The binder covers a largely helical surface of an HTH marR-type domain-containing protein from Bacillales, where aromatic and aliphatic side chains lie among polar and charged ones. All structures and binding effects described here are computed predictions, not experimental findings.

Target sequence: MQQTSIFKLIHAIEFMNNENIKRFTKAFPYPLGISPILVLGELQTKGPQKQVELAETVGYTKGAMTSIASKLVNLGLVERLYDENDHRTIRLNITAEGEKALIIAHEIGKKVFMELFEVLSEEEINQYLRIQEKLVNGIQSRK

Starting binder, a miniprotein of 65 residues: SNYAALWRLFLLQYAFLRALRDVLEEAEENGDESPEEVEKKIRKALENFLKRVRELFEEVRKAEQ

Computed backbone of the complex, before any changes:
Amino acid sequence: MQQTSIFKLIHAIEFMNNENIKRFTKAFPYPLGISPILVLGELQTKGPQKQVELAETVGYTKGAMTSIASKLVNLGLVERLYDENDHRTIRLNITAEGEKALIIAHEIGKKVFMELFEVLSEEEINQYLRIQEKLVNGIQSRK
Amino acid sequence: SNYAALWRLFLLQYAFLRALRDVLEEAEENGDESPEEVEKKIRKALENFLKRVRELFEEVRKAEQ
Repeated sequence: MQQTSIFKLIHAIEFMNNENIKRFTKAFPYPLGISPILVLGELQTKGPQKQVELAETVGYTKGAMTSIASKLVNLGLVERLYDENDHRTIRLNITAEGEKALIIAHEIGKKVFMELFEVLSEEEINQYLRIQEKLVNGIQSRK
Repeated sequence: SNYAALWRLFLLQYAFLRALRDVLEEAEENGDESPEEVEKKIRKALENFLKRVRELFEEVRKAEQ
């Protein structure tokens, strides 16, 4: 266990992630974790989609997506639509309450990051984003 | 804003890690999956993650103008 700088970085990332989740969950008025927020965002951006298509797009398993969809429908944030020509075909669609929840989620998420990153200058925040982009680009170029 | 970008990046990272966890838990429950099948699911999750992160940074670069 002698890779002290990389392990310190990993530990700091884990700490920041846990702090983000804790603060977000405390402030968010819907009984939802993080995963359903991406589903809402995808529906807002691309409109109604089959549950299978949505799962593939966001990268969730079918079981995970079924659970998320049922919860979002139960909360009135998503509705099920059926095809006029095939009543067995069901699409998920974001509701007006779902759009409101998504706006609130993004505002709270932004605020949590403003609080957690308060000690950094705007320049340091920009540098942090550039480092993240550099890492991602490095992975892509090695595919 | 850059705080909004940090939040969106966190959402994508969290979703990717949950997707990986779901793939691995499903493989444990379904003992018949080969390592190759698990690897394909992991690779698909990574590809989706990288695509969405690239799109985010393209948006950030446009907003900097």

Each candidate is made from the working design, the best so far. Mutations always refer to the binder.

## Candidate 1: L11I

Binder L11, in the first helix, rests against target I34, I37 and L38. Computed ranking places L11I about level with the working design, which stays unchanged. Isoleucine keeps target I34 and L38 but loses I37, suggesting some latitude in hydrophobic shape.

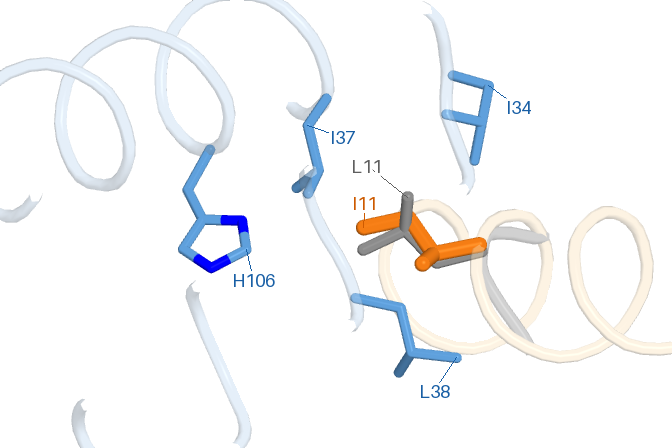
L11I beside target I34, I37, L38 and H106, with the old side chain gray, the new one orange and target residues blue. Here and below, any dashes link polar atoms that lie close in one sampled model; the text goes by what most predictions agree on, which may be fewer bonds.

## Candidate 2: R54K

Binder R54, in the second helix, only grazes target Q140. R54K is predicted to leave binding much the same and is not kept. Lysine makes the same faint contact, as might be expected of a conservative exchange at the periphery.

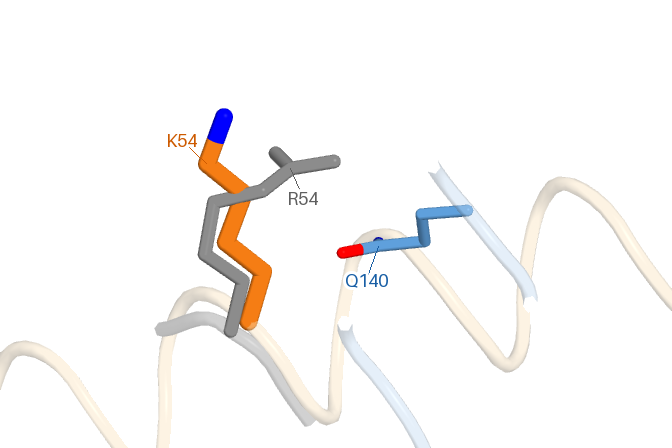
R54K near target Q140.

## Candidate 3: A4L

Binder A4 lies against target K110. With A4L, modelled binding holds steady, and alanine stays. Leucine meets target H106 instead, apparently trading one contact for another of similar worth.

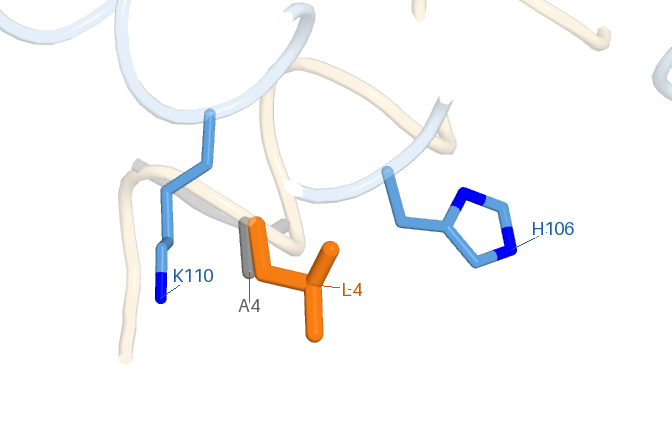
A4L with target H106 and K110.

## Candidate 4: N2R and W7R

Binder N2 hydrogen-bonds to target N126 and touches L129. Binder W7 nestles among target F24, I34, A105, H106, G109 and F113, with a hydrogen bond to H106. Predicted engagement wanes sharply when both become arginine, and the pair is discarded.

Neither arginine can be placed reliably. Putting a charge into the indole's largely nonpolar site is a plausible cause, although the mutations are not tested separately.

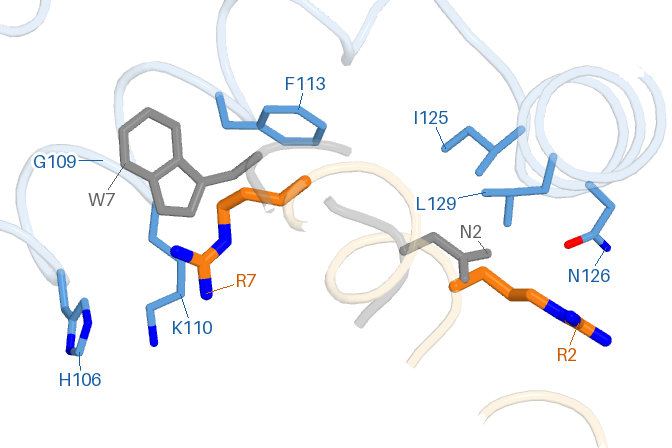
W7R and N2R with target H106, F113, N126 and L129.

## Candidate 5: N48A

Binder N48, in the second helix, hydrogen-bonds to the backbone of target E56. Predicted binding improves after N48A, which enters the working design.

Alanine only brushes target E56, T57, V58 and G59, so the contacts do not explain the gain. Perhaps the amide's bond fails to repay the cost of shedding water, or alanine steadies the helix.

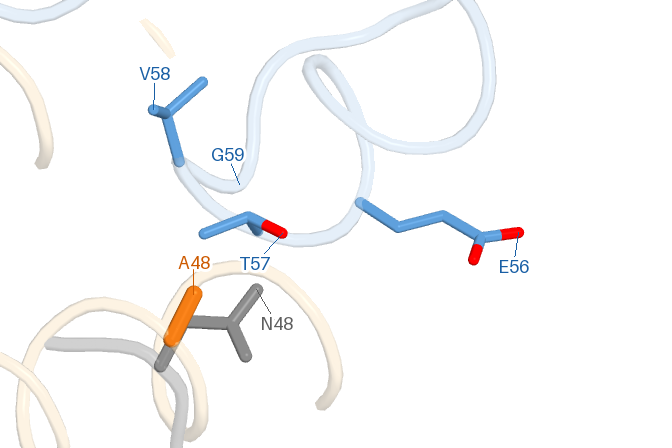
N48A beside target E56, T57, V58 and G59.

## Candidate 6: S1L and F10H

Binder S1 skims target K110, while binder F10 sits against target N17, N20, I21, I34 and F113. The calculation places S1L with F10H below the working design, and neither is kept.

The terminal leucine scarcely reaches target E122. Histidine retains target N17, N20 and F113 but loses both isoleucines, suggesting that a smaller, more polar ring suits the site's hydrophobic side poorly.

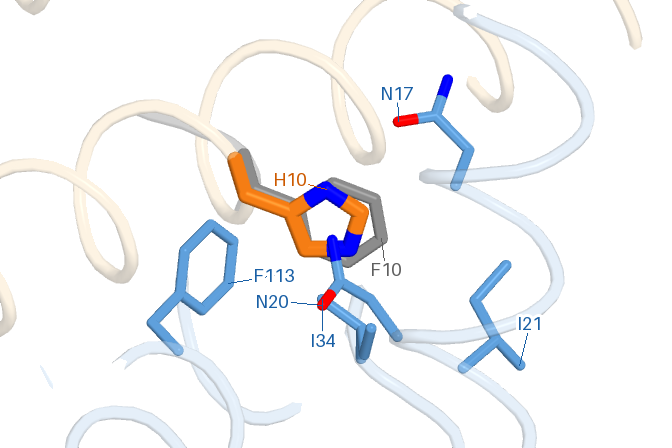
F10H among target N17, N20, I21, I34 and F113.

## Candidate 7: N2F, E26D and R54K

In the working design, binder N2, E26 and R54 hydrogen-bond to target N126, T61 and Q140, respectively. Together, the mutations are predicted to weaken binding and are set aside.

Phenylalanine spreads over target E122, I125, N126 and L129, the shorter aspartate hardly reaches T61, and lysine finds no lasting partner. The lost hydrogen bonds may outweigh the added packing. R54K made little difference earlier, which casts more suspicion on the other two.

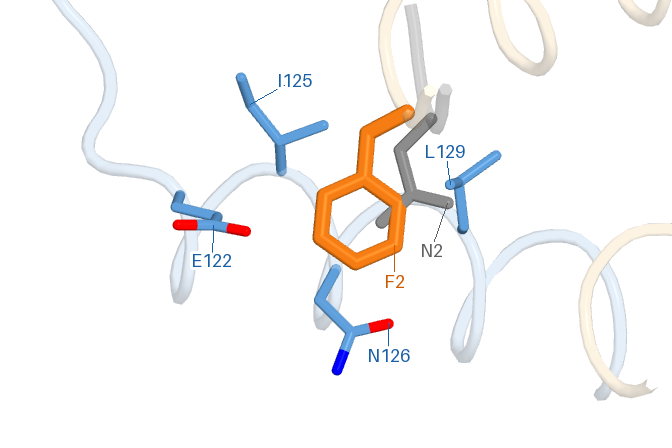
N2F with target E122, I125, N126 and L129.

## Candidate 8: L50N and E64Y

Binder L50 leans on target Q140, whereas binder E64 has no stable target contact. With L50N and E64Y, modelled binding drops, so the working design stands.

Asparagine still meets target Q140, and tyrosine grazes target N126. The contacts offer no clear explanation, though asparagine is less hydrophobic and a poorer helix former than leucine.

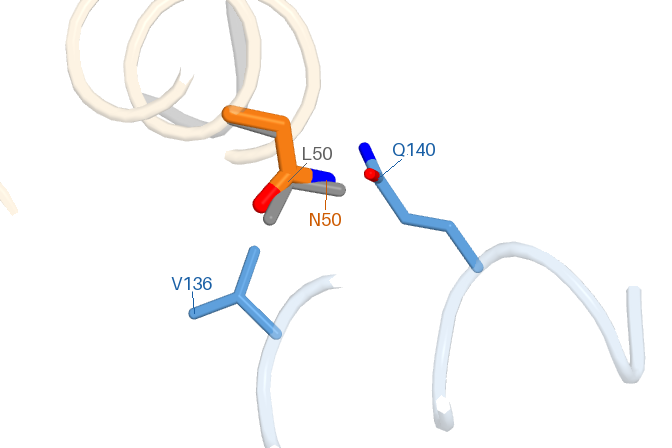
L50N near target V136 and Q140.

## Candidate 9: A4S, L6V and W7R

Binder A4 touches target K110, and binder L6 fits among target F113, F117, I125, Y128 and L129. Binder W7 contacts target F24, H106, G109 and F113. Computed engagement falls steeply for this candidate, which is discarded.

Serine makes no steady contact, and valine loses target F117. Arginine hydrogen-bonds to target H106 but gives up F24, and nearby binder F10 loses much of its hydrophobic packing. Both candidates containing W7R fare very poorly, implicating that mutation without isolating it.

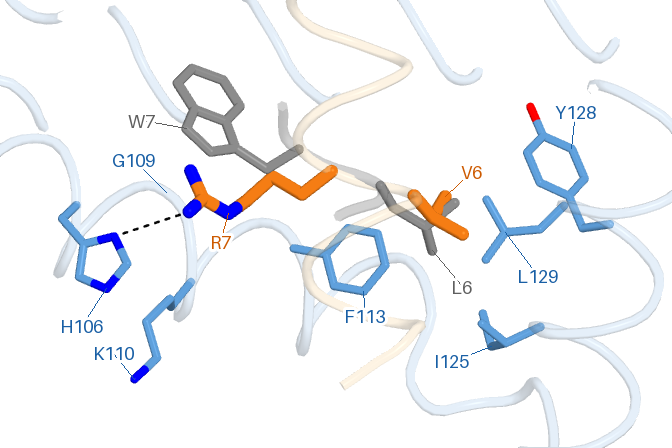
W7R and L6V with target H106, F113, I125, Y128 and L129.

## Candidate 10: A45S

Binder A45 lightly touches target G59. Predicted binding remains comparable after A45S, and alanine is retained. Serine hydrogen-bonds to the backbone of target G59, but may simply be exchanging a bond with water for one with protein.

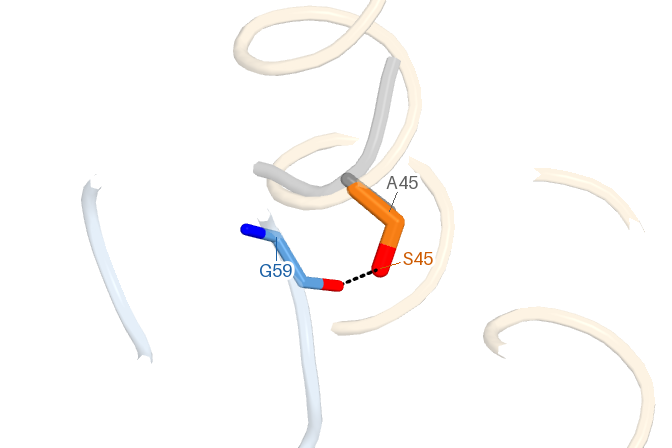
A45S beside target G59.

## Candidate 11: R43E, L50I and V53A

On the binder's second helix, R43 lacks a steady partner, L50 contacts target Q140, and V53 contacts target V136. Modelling ranks the combination above the working design, and all three mutations are carried forward.

Glutamate just reaches target R142 and K143, isoleucine settles on V136 and I139, and alanine keeps V136. Binder L46 gains target I139, while binder F49 and F57 gain target V136. The smaller residue at 53 may let the helices fit more closely, although no single mutation can be credited.

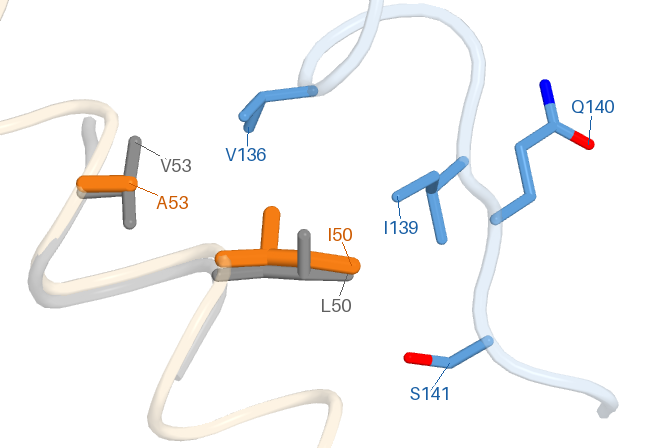
L50I and V53A with target V136, I139 and Q140.

## Candidate 12: L6E

Binder L6 is surrounded by target F113, F117, I125, Y128 and L129. L6E is predicted to weaken binding and is not adopted.

Glutamate stays in the site but loses target I125, and binder Q13 loses its hydrogen bond to target Q132. The likely penalty is burial of a carboxylate among hydrophobic groups with no compensating charge.

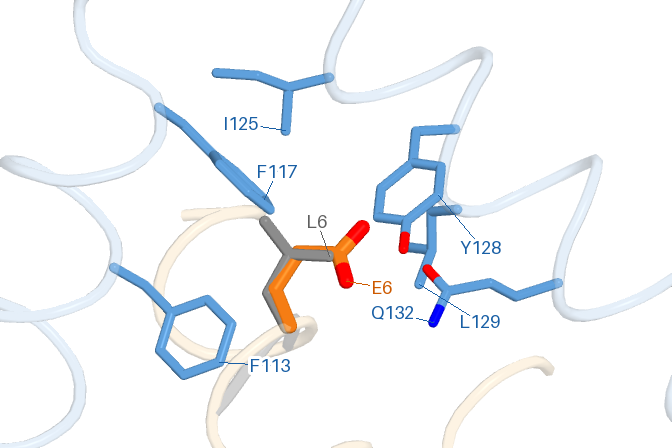
L6E among target F113, F117, I125, Y128, L129 and Q132.

## Candidate 13: D22Y and R52M

Binder D22 makes glancing contact with target T61 and A64, and binder R52 forms a salt bridge with target E42. With D22Y and R52M, modelled binding rises, and both join the working design.

Tyrosine hydrogen-bonds to target S35 and lies against Y60, A64 and I68. Methionine gives up the salt bridge for contact with target L38 and V58. Covering more nonpolar surface probably outweighs the lost ion pair, though each mutation's share is unknown.

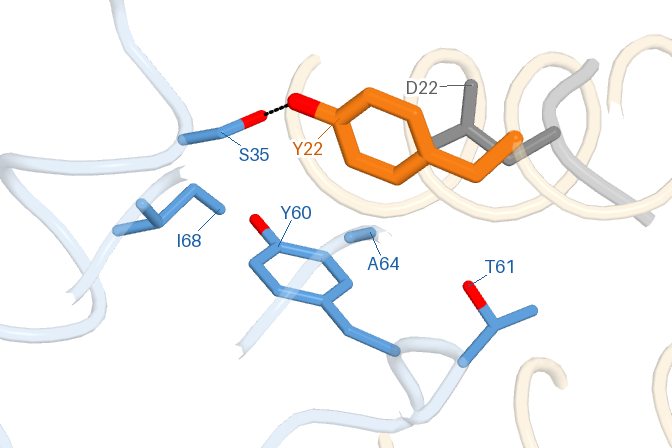
D22Y with target S35, Y60, T61, A64 and I68.

## Candidate 14: A15G and S34T

Binder A15 touches target L38, while binder S34, in a loop, has no persistent target contact. Predicted engagement is essentially unchanged by A15G with S34T, and neither is kept.

Threonine likewise finds no partner. Glycine loses target L38 but forms a backbone hydrogen bond to target Y60, changes that may offset each other.

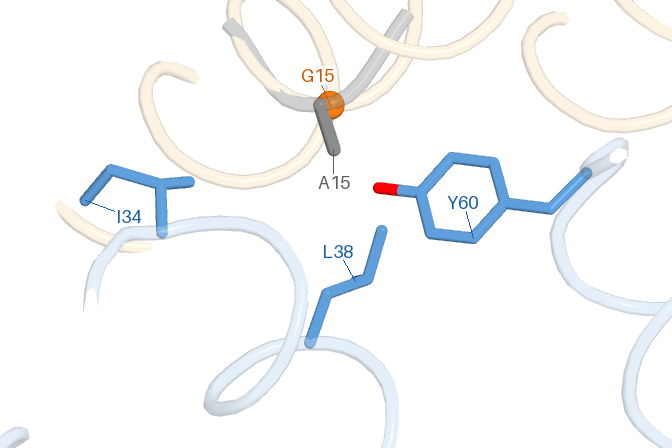
A15G near target I34, L38 and Y60.

## Candidate 15: R18E and A19G

Binder R18 brushes target S35, and binder A19 rests on target Y60. Computed binding improves after R18E with A19G, and both are carried forward.

Glutamate hydrogen-bonds to the backbone and side chain of target S35. Glycine only skims target Y60, which now bonds to the backbone of binder A15. The carboxylate plausibly supplies acceptors that arginine lacks, while removing the methyl group may make room for that tyrosine. Either or both could account for the gain.

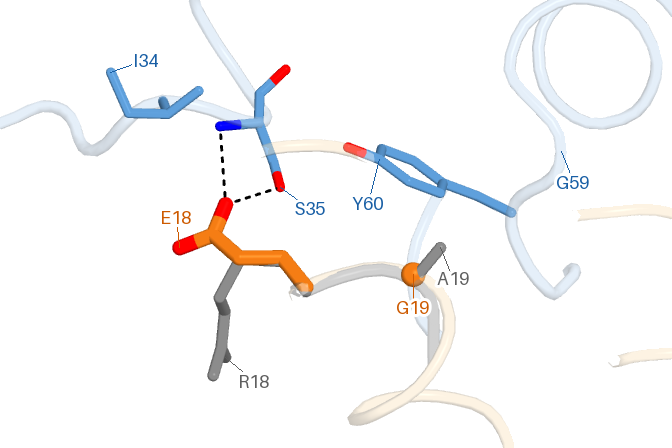
R18E and A19G with target I34, S35, G59 and Y60.

## Candidate 16: L11V

Binder L11 now contacts target I34 and I37. Prediction puts L11V roughly level with the working design, so leucine remains. Valine touches target I34 and L38, again suggesting tolerance for different branched hydrophobic residues.

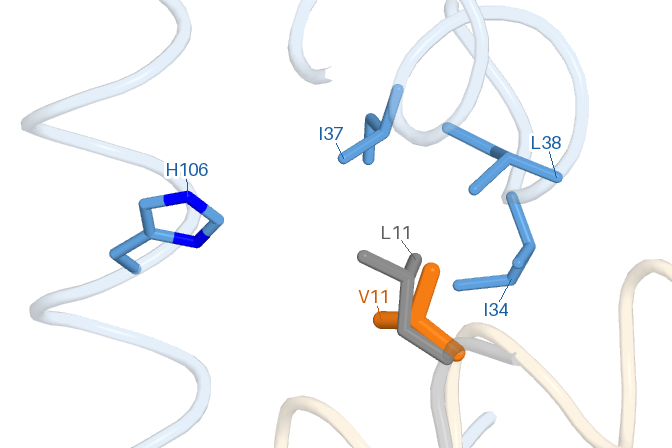
L11V beside target I34, I37, L38 and H106.

## What the target asks of a binder

The best design overall is candidate 15, carrying R18E, A19G, D22Y, R43E, N48A, L50I, R52M and V53A. It is predicted to bind far better than the starting design, and its interface is modelled with confidence.

Final sequence: SNYAALWRLFLLQYAFLEGLRYVLEEAEENGDESPEEVEKKIEKALEAFIKMARELFEEVRKAEQ

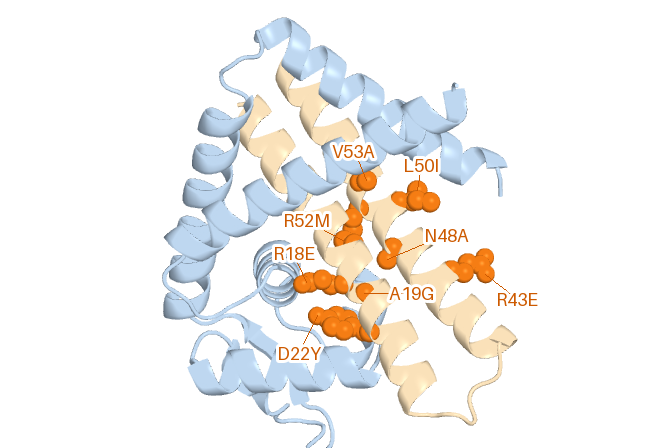
The whole final complex, with the target pale blue, the binder pale orange and side chains that differ from the start as orange spheres.

The predictions favor a hydrophobic core on the binder's first helix: leucine at 6, tryptophan at 7 and phenylalanine at 10, gathered with Y3 around target F113. Binder position 11 accepts leucine, isoleucine or valine. Farther along, they favor glutamate at 18 and tyrosine at 22, both bonding to target S35, with glycine at 19 beside target Y60.

On the second helix, they favor alanine at 48 and 53, isoleucine at 50 against target V136 and I139, and methionine at 52 against target L38 and V58. Apart from N48A, the predicted gains belong to groups of mutations.

The predictions argue against burying a charge at binder position 6. Less directly, they discourage arginine at 7, polar replacements at 10 and 50, and giving up the hydrogen bonds at 2 and 26 together. An added hydrogen bond alone is not necessarily an advantage: the favored designs combine polar contacts with well-fitted nonpolar packing.